Editing a minibinder against a bacterial bis(5'-nucleosyl)-tetraphosphatase

The target was the asymmetrical bis(5'-nucleosyl)-tetraphosphatase from a Planctomycetota bacterium: MSQAETTPIRAAGLLLMVPGNPPEFLLMEHPHRLDFPKGHLETGEGDLEGALREMEEETGIHRDQVRVDPSFRHEVRYRVPSHRFGPGPRDKILVMFLGWLDARPEVVSTEHHGHRWVPWNPPHRIQAQTIDEVLAAVERHMGGQLSLEAP

The starting design was a helical minibinder of 91 residues: NTSEALRRRRERTISVMRAGGVYEDEIDSLLGEAAANVETEPDEEYQLYYLKRVARKMKRKGASEERIAEAQRQFFELHKLRMAEKARAAQ

Computed backbone of the complex, before any changes:
Amino acid sequence: MSQAETTPIRAAGLLLMVPGNPPEFLLMEHPHRLDFPKGHLETGEGDLEGALREMEEETGIHRDQVRVDPSFRHEVRYRVPSHRFGPGPRDKILVMFLGWLDARPEVVSTEHHGHRWVPWNPPHRIQAQTIDEVLAAVERHMGGQLSLEAP
Amino acid sequence: NTSEALRRRRERTISVMRAGGVYEDEIDSLLGEAAANVETEPDEEYQLYYLKRVARKMKRKGASEERIAEAQRQFFELHKLRMAEKARAAQ
């Protein structure tokens, strides 16, 4: 085998749910797109460790407020085109976790255009890369094991 | 010439940010060069948003305030050159 291949960009984040009828989840607003709270992993950082750190940095929500579902983990692999250098798009791996809050917290971020809480109403068609795939994975997870009411 | 100056400033901006720990896709987003979501030409709001993210990333990676200021300076000079080139092309 050759030496290490070009390492994909690794990022991690959380789908944050608040209970309700229906439950709601958090999306962060960027000028031209939506995204979960997420970001690149640091060298030596575990996937969940990085997801929680990015959540704290981007939203102000403390990790002790979040109950992470230990049975949910979803990877999305996709390519990120670049105009700048060489032969084409770069691979990116996004690892998503599912977290529950007791109630809708204050979200404080000076780096984002805004945020929104979105009612859980699958199937979702919000944004193909990568939001819809992650929401579909959570739908499958919840439909097999959990009531429509949050724990 | 003007095209070479623009290219050189762009490369310098990228280099300073990369050295500060900013990832390539983040740099692409700042420069309005990410194609995945049909990114258009950046406006001032877009630039300020991403420049804040770049500064945060550099600080977390241990970059000095001086290096962060240098990256910002390079970016604003690049932006100025891009706007001037754009104005000339529209004539």

The site on the target combined a helical face, carrying Arg53, Glu54, Glu57 and Glu58, with neighbouring strands and loops. These included the stretches from His30 to Arg33, Lys38 to Thr43, Val80 to Pro87 and Thr110 to His113, so the surface offered many histidines, charges of both signs and some nonpolar rings. The starting design could not be placed on the target with any confidence. The structures and binding effects described here, however plausible, were all computed and never measured.

Every edit was made in the binder, and each mutant was built on and compared with the running best, initially the starting design.

1. Changing glutamate 26 to serine, in the second helix, was predicted to be harmful. The edit replaced an acidic side chain with a short, neutral one. Neither version had a reliable position on the target, so there were no contacts to explain the result, and Glu26 stayed.

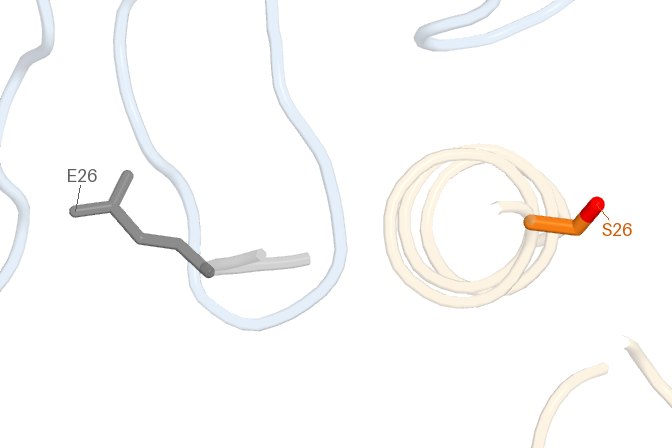
Glutamate 26 to serine, with the old binder laid onto the new pose and no target residue near enough to draw; in the close-ups, old side chains are gray, new ones orange and target residues blue. Throughout, dashed lines are the polar contacts of just the one model drawn; the description keeps to bonds found in a majority of the models.

2. The mutant combining arginine 18 to lysine in the first helix with arginine 53 to methionine in the third was predicted to bind worse. One edit conserved a positive charge and the other removed one. With the binding mode still unresolved, the cost could not be assigned to either, and both arginines were kept.

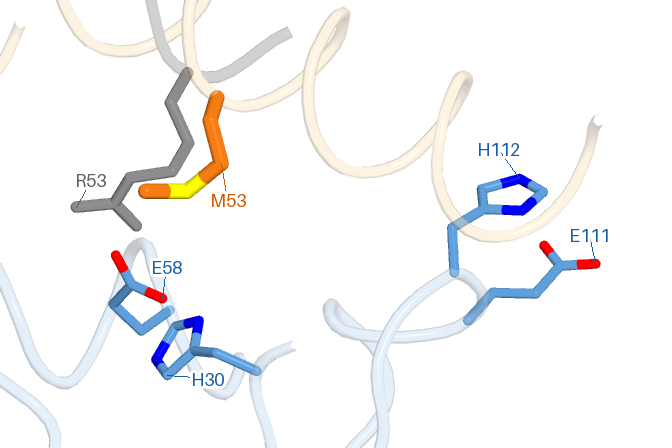
Arginine 53 to methionine, shown with the target's His30, Glu58, Glu111 and His112.

3. Predicted affinity was lower after changing glutamate 33 to lysine. This reversed a charge on the second helix, but the binder's placement was as uncertain afterwards as before, and no particular interaction could be blamed. The edit was dropped.

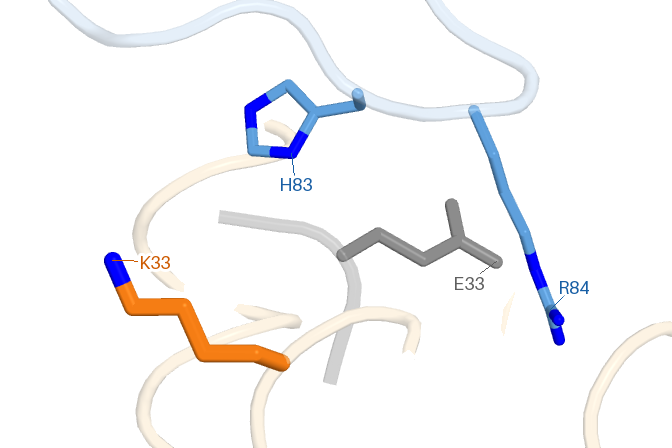
Glutamate 33 to lysine, shown with the target's His83 and Arg84.

4. Changing glutamate 33 to aspartate was computed to be unfavorable. This preserved the charge and only shortened the side chain, so charge alone seemed unlikely to account for both results at this position. Glutamate favors a helix more than either replacement does, which may have mattered, although there was still no dependable complex to inspect. The starting design remained the running best.

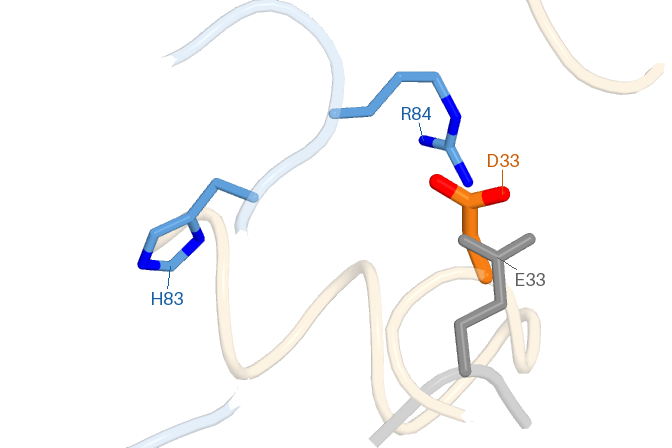
Glutamate 33 to aspartate, shown with the target's His83 and Arg84.

5. With proline 42 to serine and tyrosine 46 to serine, the modelled interaction got stronger. The binder now took up a defined position, in which Ser46, early in the third helix, rested against the target's Pro31. Ser42, in the preceding loop, had no persistent partner. A small residue at 46 may have let the helix approach where a tyrosine ring would not fit, or removing the proline may have relaxed the loop. The edits were not tested separately, and both were carried into the new running best.

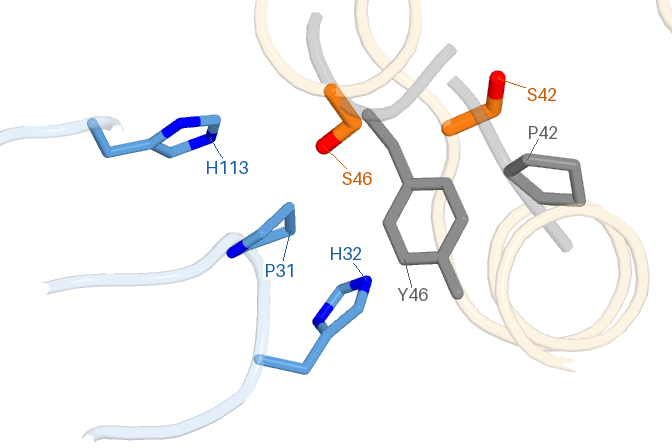
Tyrosine 46 to serine and proline 42 to serine, shown with the target's Pro31, His32 and His113.

6. Changing glutamate 45 to tyrosine was predicted to be harmful, and the binder lost its defined position. Glu45, in the third helix, had made no lasting contact with the target at this stage, so no broken interaction explained the result. Possibly a bulky ring was hard to accommodate right beside Ser46. The glutamate was retained.

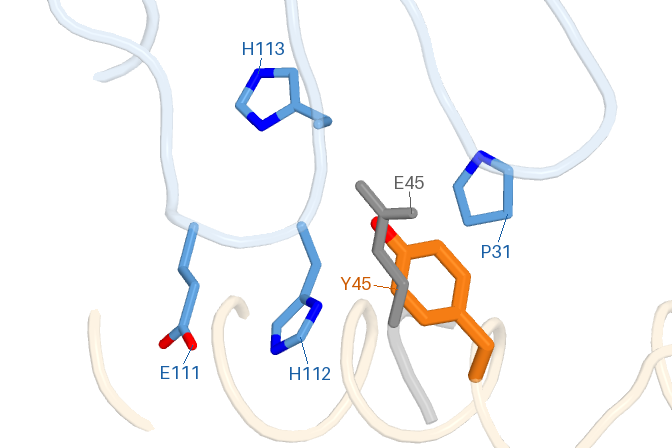
Glutamate 45 to tyrosine, shown with the target's Pro31, Glu111, His112 and His113.

7. Changing glutamate 26 to aspartate was predicted to be harmless, with no clear benefit. Glu26 had lain against the target's His40, which the shorter aspartate only grazed. Elsewhere, the binder's Ile14 and Glu24 picked up contacts with the target's His83, and its Lys52 hydrogen-bonded to the target's His112. Either these gains offset the loss or close contact between residue 26 and the histidine was worth little. The running best did not change.

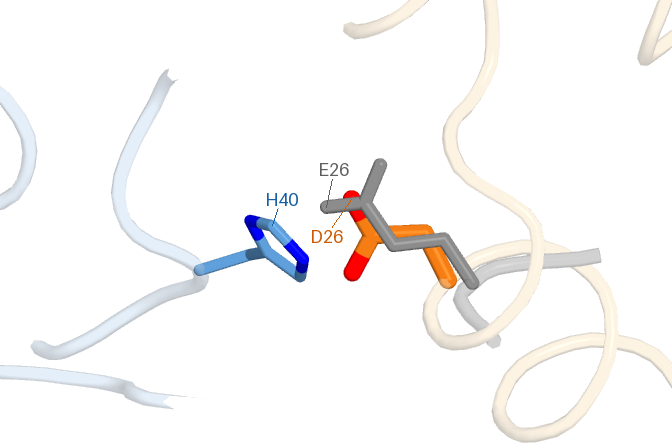
Glutamate 26 to aspartate, shown with the target's His40.

8. The mutant carrying arginine 10 to tyrosine was predicted to bind far better. Arg10, in the first helix, had only brushed the target's Phe85, whereas the tyrosine settled against both His83 and Phe85. The binder shifted on the target, bringing its Leu6 and Arg7 onto Phe85 and its Ser3 into a hydrogen bond with the target's Arg84. An aromatic ring probably suited these two rings better than a flexible, charged chain did, particularly next to a target arginine. By seating this end of the helix, it seems to have brought its neighbours into play as well. This mutant became the running best.

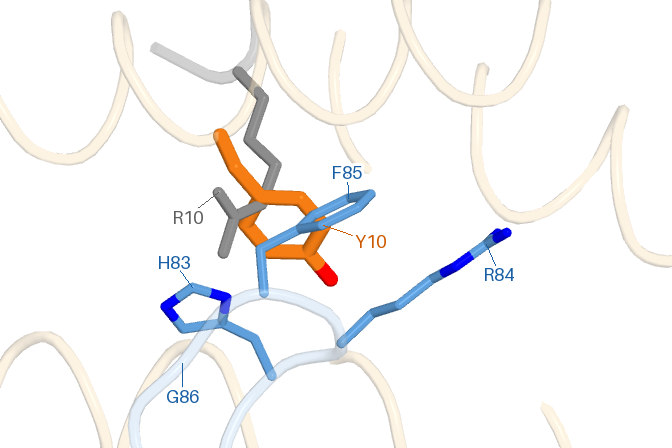
Arginine 10 to tyrosine, shown with the target's His83, Arg84, Phe85 and Gly86.

9. Changing serine 3 to glutamate was computed to be favorable. Where the serine had offered the target's Arg84 a hydrogen bond, the glutamate formed a salt bridge and was long enough to lie along both Arg84 and Phe85. Complementary charge and extra contact surface were the likely reasons for the gain. Farther away, the binder's Glu33 came against the target's Pro81, and its Arg60 against the target's Arg53. Glu3 was carried forward in the running best.

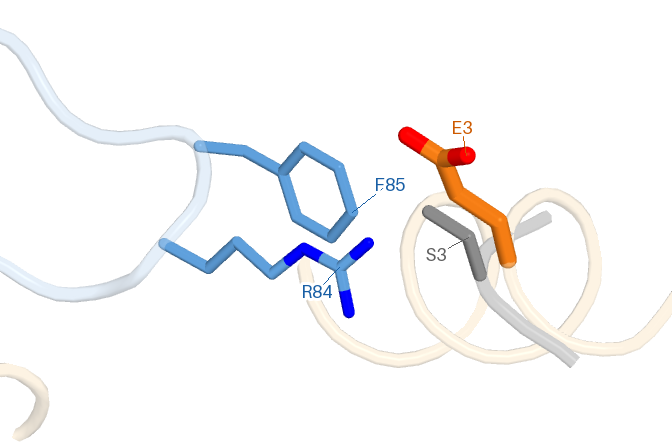
Serine 3 to glutamate, shown with the target's Arg84 and Phe85.

10. Predicted affinity was much lower with alanine 35 to methionine. Neither residue at this second-helix position touched the target consistently, so the effect appeared indirect. The binder's Tyr10 gained contact with the target's Arg84, but its Tyr23 and Asp25 came away from the target's His40, and Tyr23 lost its hydrogen bond to the target's Glu42. The larger side chain may have disturbed the way the helices sat, displacing the loop that carried Tyr23. Ala35 stayed.

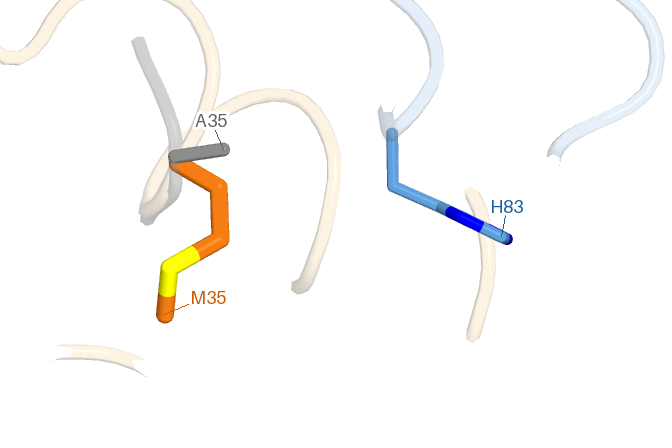
Alanine 35 to methionine, shown with the target's His83.

11. When glutamate 26 to arginine was combined with glutamate 45 to lysine, the modelled interaction got much weaker. Arg26 itself looked well accommodated, keeping the contact with the target's His40, reaching Glu42 and hydrogen-bonding to the backbone of Leu41. However, the binder's Tyr23 lost its hold on His40 and Glu42, perhaps displaced by the arginine. Meanwhile Glu45, which in the running best now lay against the target's Pro31 and hydrogen-bonded to His113, gave way to a lysine that scarcely reached Pro31. Either charge reversal could have been responsible, and neither was kept.

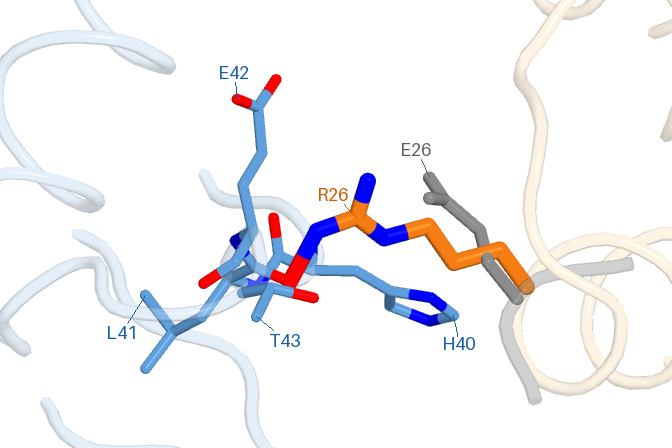
Glutamate 26 to arginine, shown with the target's His40, Leu41, Glu42 and Thr43.

12. The mutant with arginine 60 to tryptophan was predicted to bind worse. From the third helix, Arg60 had formed salt bridges with the target's Glu42 and Glu57, despite lying near the like-charged target Arg53. Tryptophan merely leaned on Glu57, and the binder's Tyr23 lost contacts with the target's His40, Glu42 and Thr43. New polar interactions from the binder's Asp25, Glu26 and Ser29, with the target's Arg90 and His40, did not compensate. This acidic patch evidently suited a positive charge better than a large ring, and Arg60 was retained.

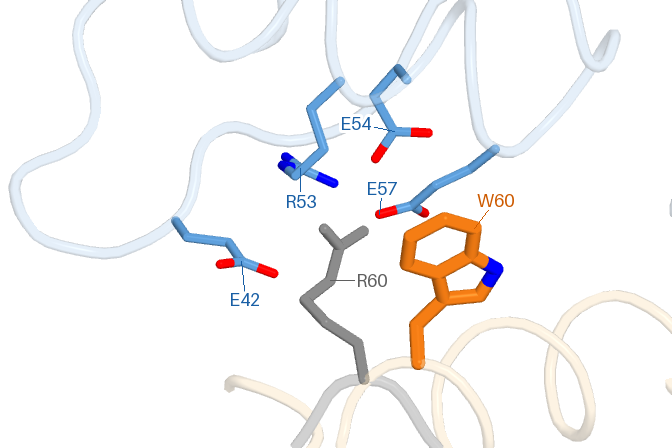
Arginine 60 to tryptophan, shown with the target's Glu42, Arg53, Glu54 and Glu57.

13. Pairing glutamate 3 to leucine with lysine 52 to glutamate was computed to be highly unfavorable, and the complex could no longer be modelled reliably. Leucine could not reproduce the salt bridge from Glu3 to the target's Arg84. In the third helix, Lys52 had hydrogen-bonded to the backbone of the target's Thr110 and lain along Glu111, where a negative charge would probably be unwelcome. This mutant alone could not apportion the damage between the edits, and both were discarded.

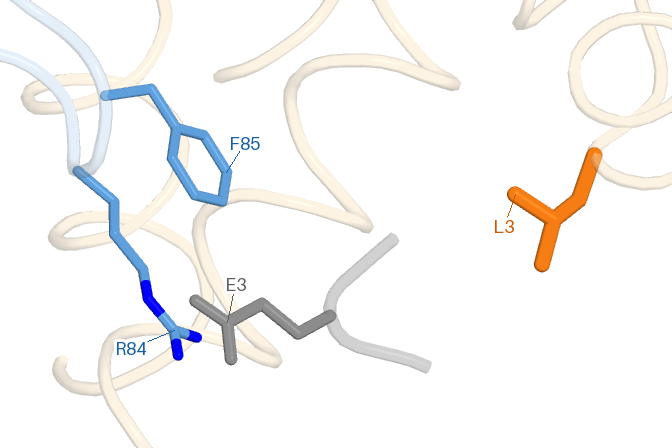
Glutamate 3 to leucine, with the mutant laid onto the earlier design's pose, shown with the target's Arg84 and Phe85.

14. Predicted affinity was essentially unchanged by glutamate 85 to isoleucine, in the fourth helix. The binder's Glu85 had formed a salt bridge with the target's Arg84, while the isoleucine found no regular partner. The binder's Tyr23 and Asp25 also let go of the target's His40, but new salt bridges linked Asp25 to the target's Arg90, and the binder's Glu33 and Glu41 to the target's Arg33. The lost bridge was apparently dispensable, perhaps because these offset it or because Glu3 still served Arg84. The running best stood.

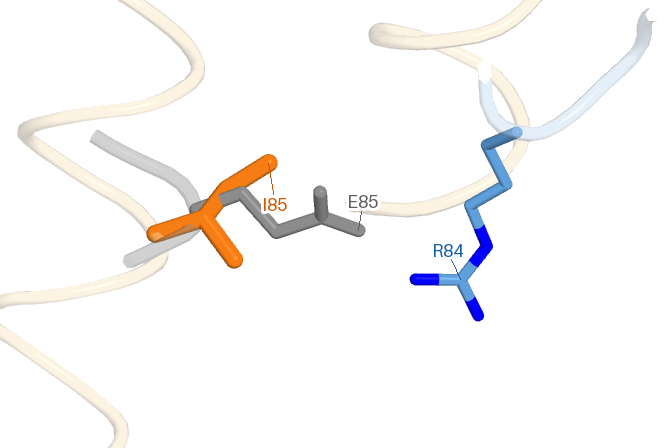
Glutamate 85 to isoleucine, shown with the target's Arg84.

15. With lysine 52 to glutamate on its own, the binder was predicted to bind much worse. The glutamate still hydrogen-bonded to the target's Thr110 and touched His112, but the lysine's contact with Glu111 was gone, plausibly through repulsion between the two acids. The binder gained contacts with the target's His30, Arg33 and His112, while its Glu33 and Ala36 left the target's Pro81 and its Tyr23 drew back from Thr43. This edit was thus enough for a large predicted loss, leaving the effect of leucine at position 3 unknown. Lys52 stayed.

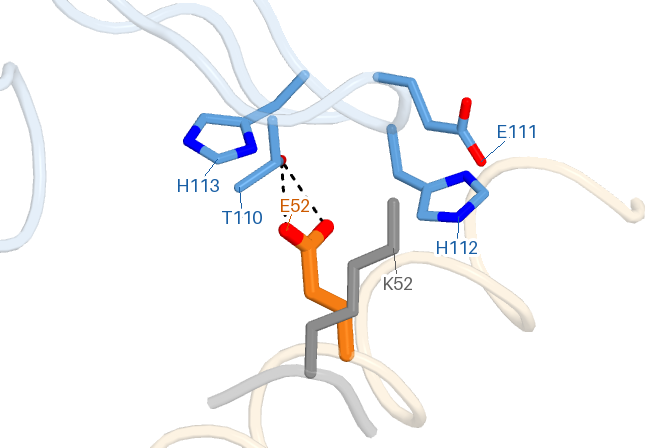
Lysine 52 to glutamate, shown with the target's Thr110, Glu111, His112 and His113.

16. Tyrosine 49 to lysine together with lysine 52 to leucine was predicted to be very harmful, leaving the binder without a dependable position. Tyr49, a helical turn from Lys52, had nestled against the target's His30, Glu111 and His112. Lysine lacked its flat aromatic surface, and leucine could supply neither the charge nor the side-chain hydrogen bond of Lys52. The result was consistent with a need for lysine at 52, but did not isolate the contribution of Tyr49. Neither edit was adopted.

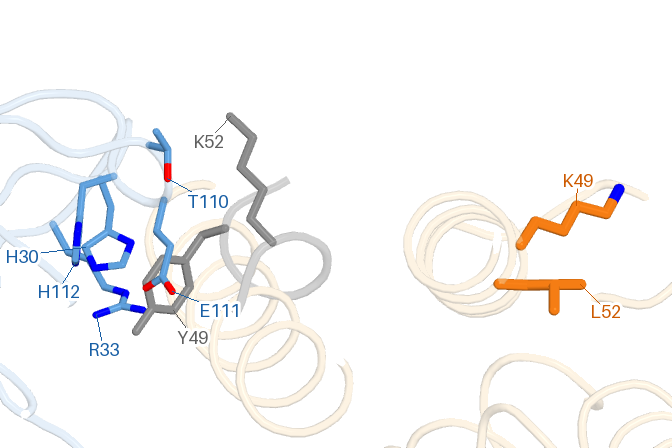
Tyrosine 49 to lysine and lysine 52 to leucine, with the mutant laid onto the earlier design's pose, shown with the target's His30, Arg33, Thr110, Glu111 and His112.

The best design overall was mutant 9, which carried serine 3 to glutamate, arginine 10 to tyrosine, proline 42 to serine and tyrosine 46 to serine. It was predicted to bind far better than the starting design, and its interface was modelled with confidence.

Its sequence was: NTEEALRRRYERTISVMRAGGVYEDEIDSLLGEAAANVETESDEESQLYYLKRVARKMKRKGASEERIAEAQRQFFELHKLRMAEKARAAQ

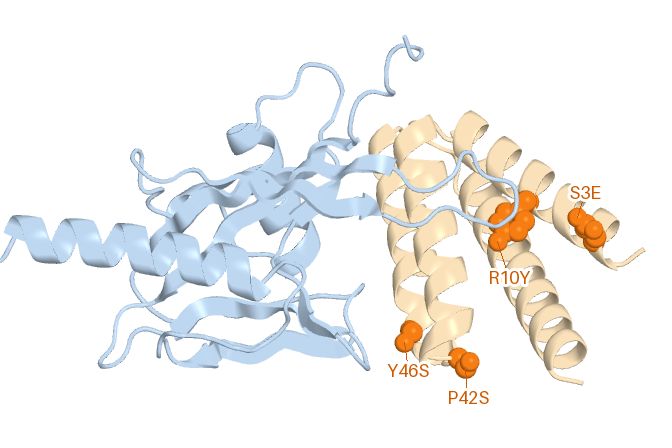
The whole final complex, with the target pale blue, the binder pale orange and the side chains that differ from the start shown as orange spheres.

The predictions favored a binder that met the target's His83 to Phe85 loop with an aromatic ring at position 10 and an acid at position 3, with Leu6 and Arg7 also covering Phe85. These two preferences had the most direct support, since each came from a single edit. Against the target's acidic patch, the predictions favored long, basic side chains on the third helix: Lys52 beside Thr110 and Glu111, and Arg60 bridging Glu42 and Glu57. The binder's Arg53, Arg56, Lys57 and Lys61 extended that network of salt bridges, although none was tested alone.

Around the target's His30 to His32 stretch and neighbouring histidines, the favored combination was Ser42, Glu45, a small residue at 46 and an aromatic one at 49, though the evidence for 42, 46 and 49 came from paired edits. The binder's Tyr23 was never edited, but its hydrogen bond to the target's Glu42 disappeared in several mutants with lower predicted affinity, which suggested it was worth preserving. Position 85 tolerated isoleucine, and position 26 tolerated aspartate in an earlier design. The predictions argued against an acid at 52, a large ring at 45 or 60, and added bulk at 35, even though that position made no steady contact with the target.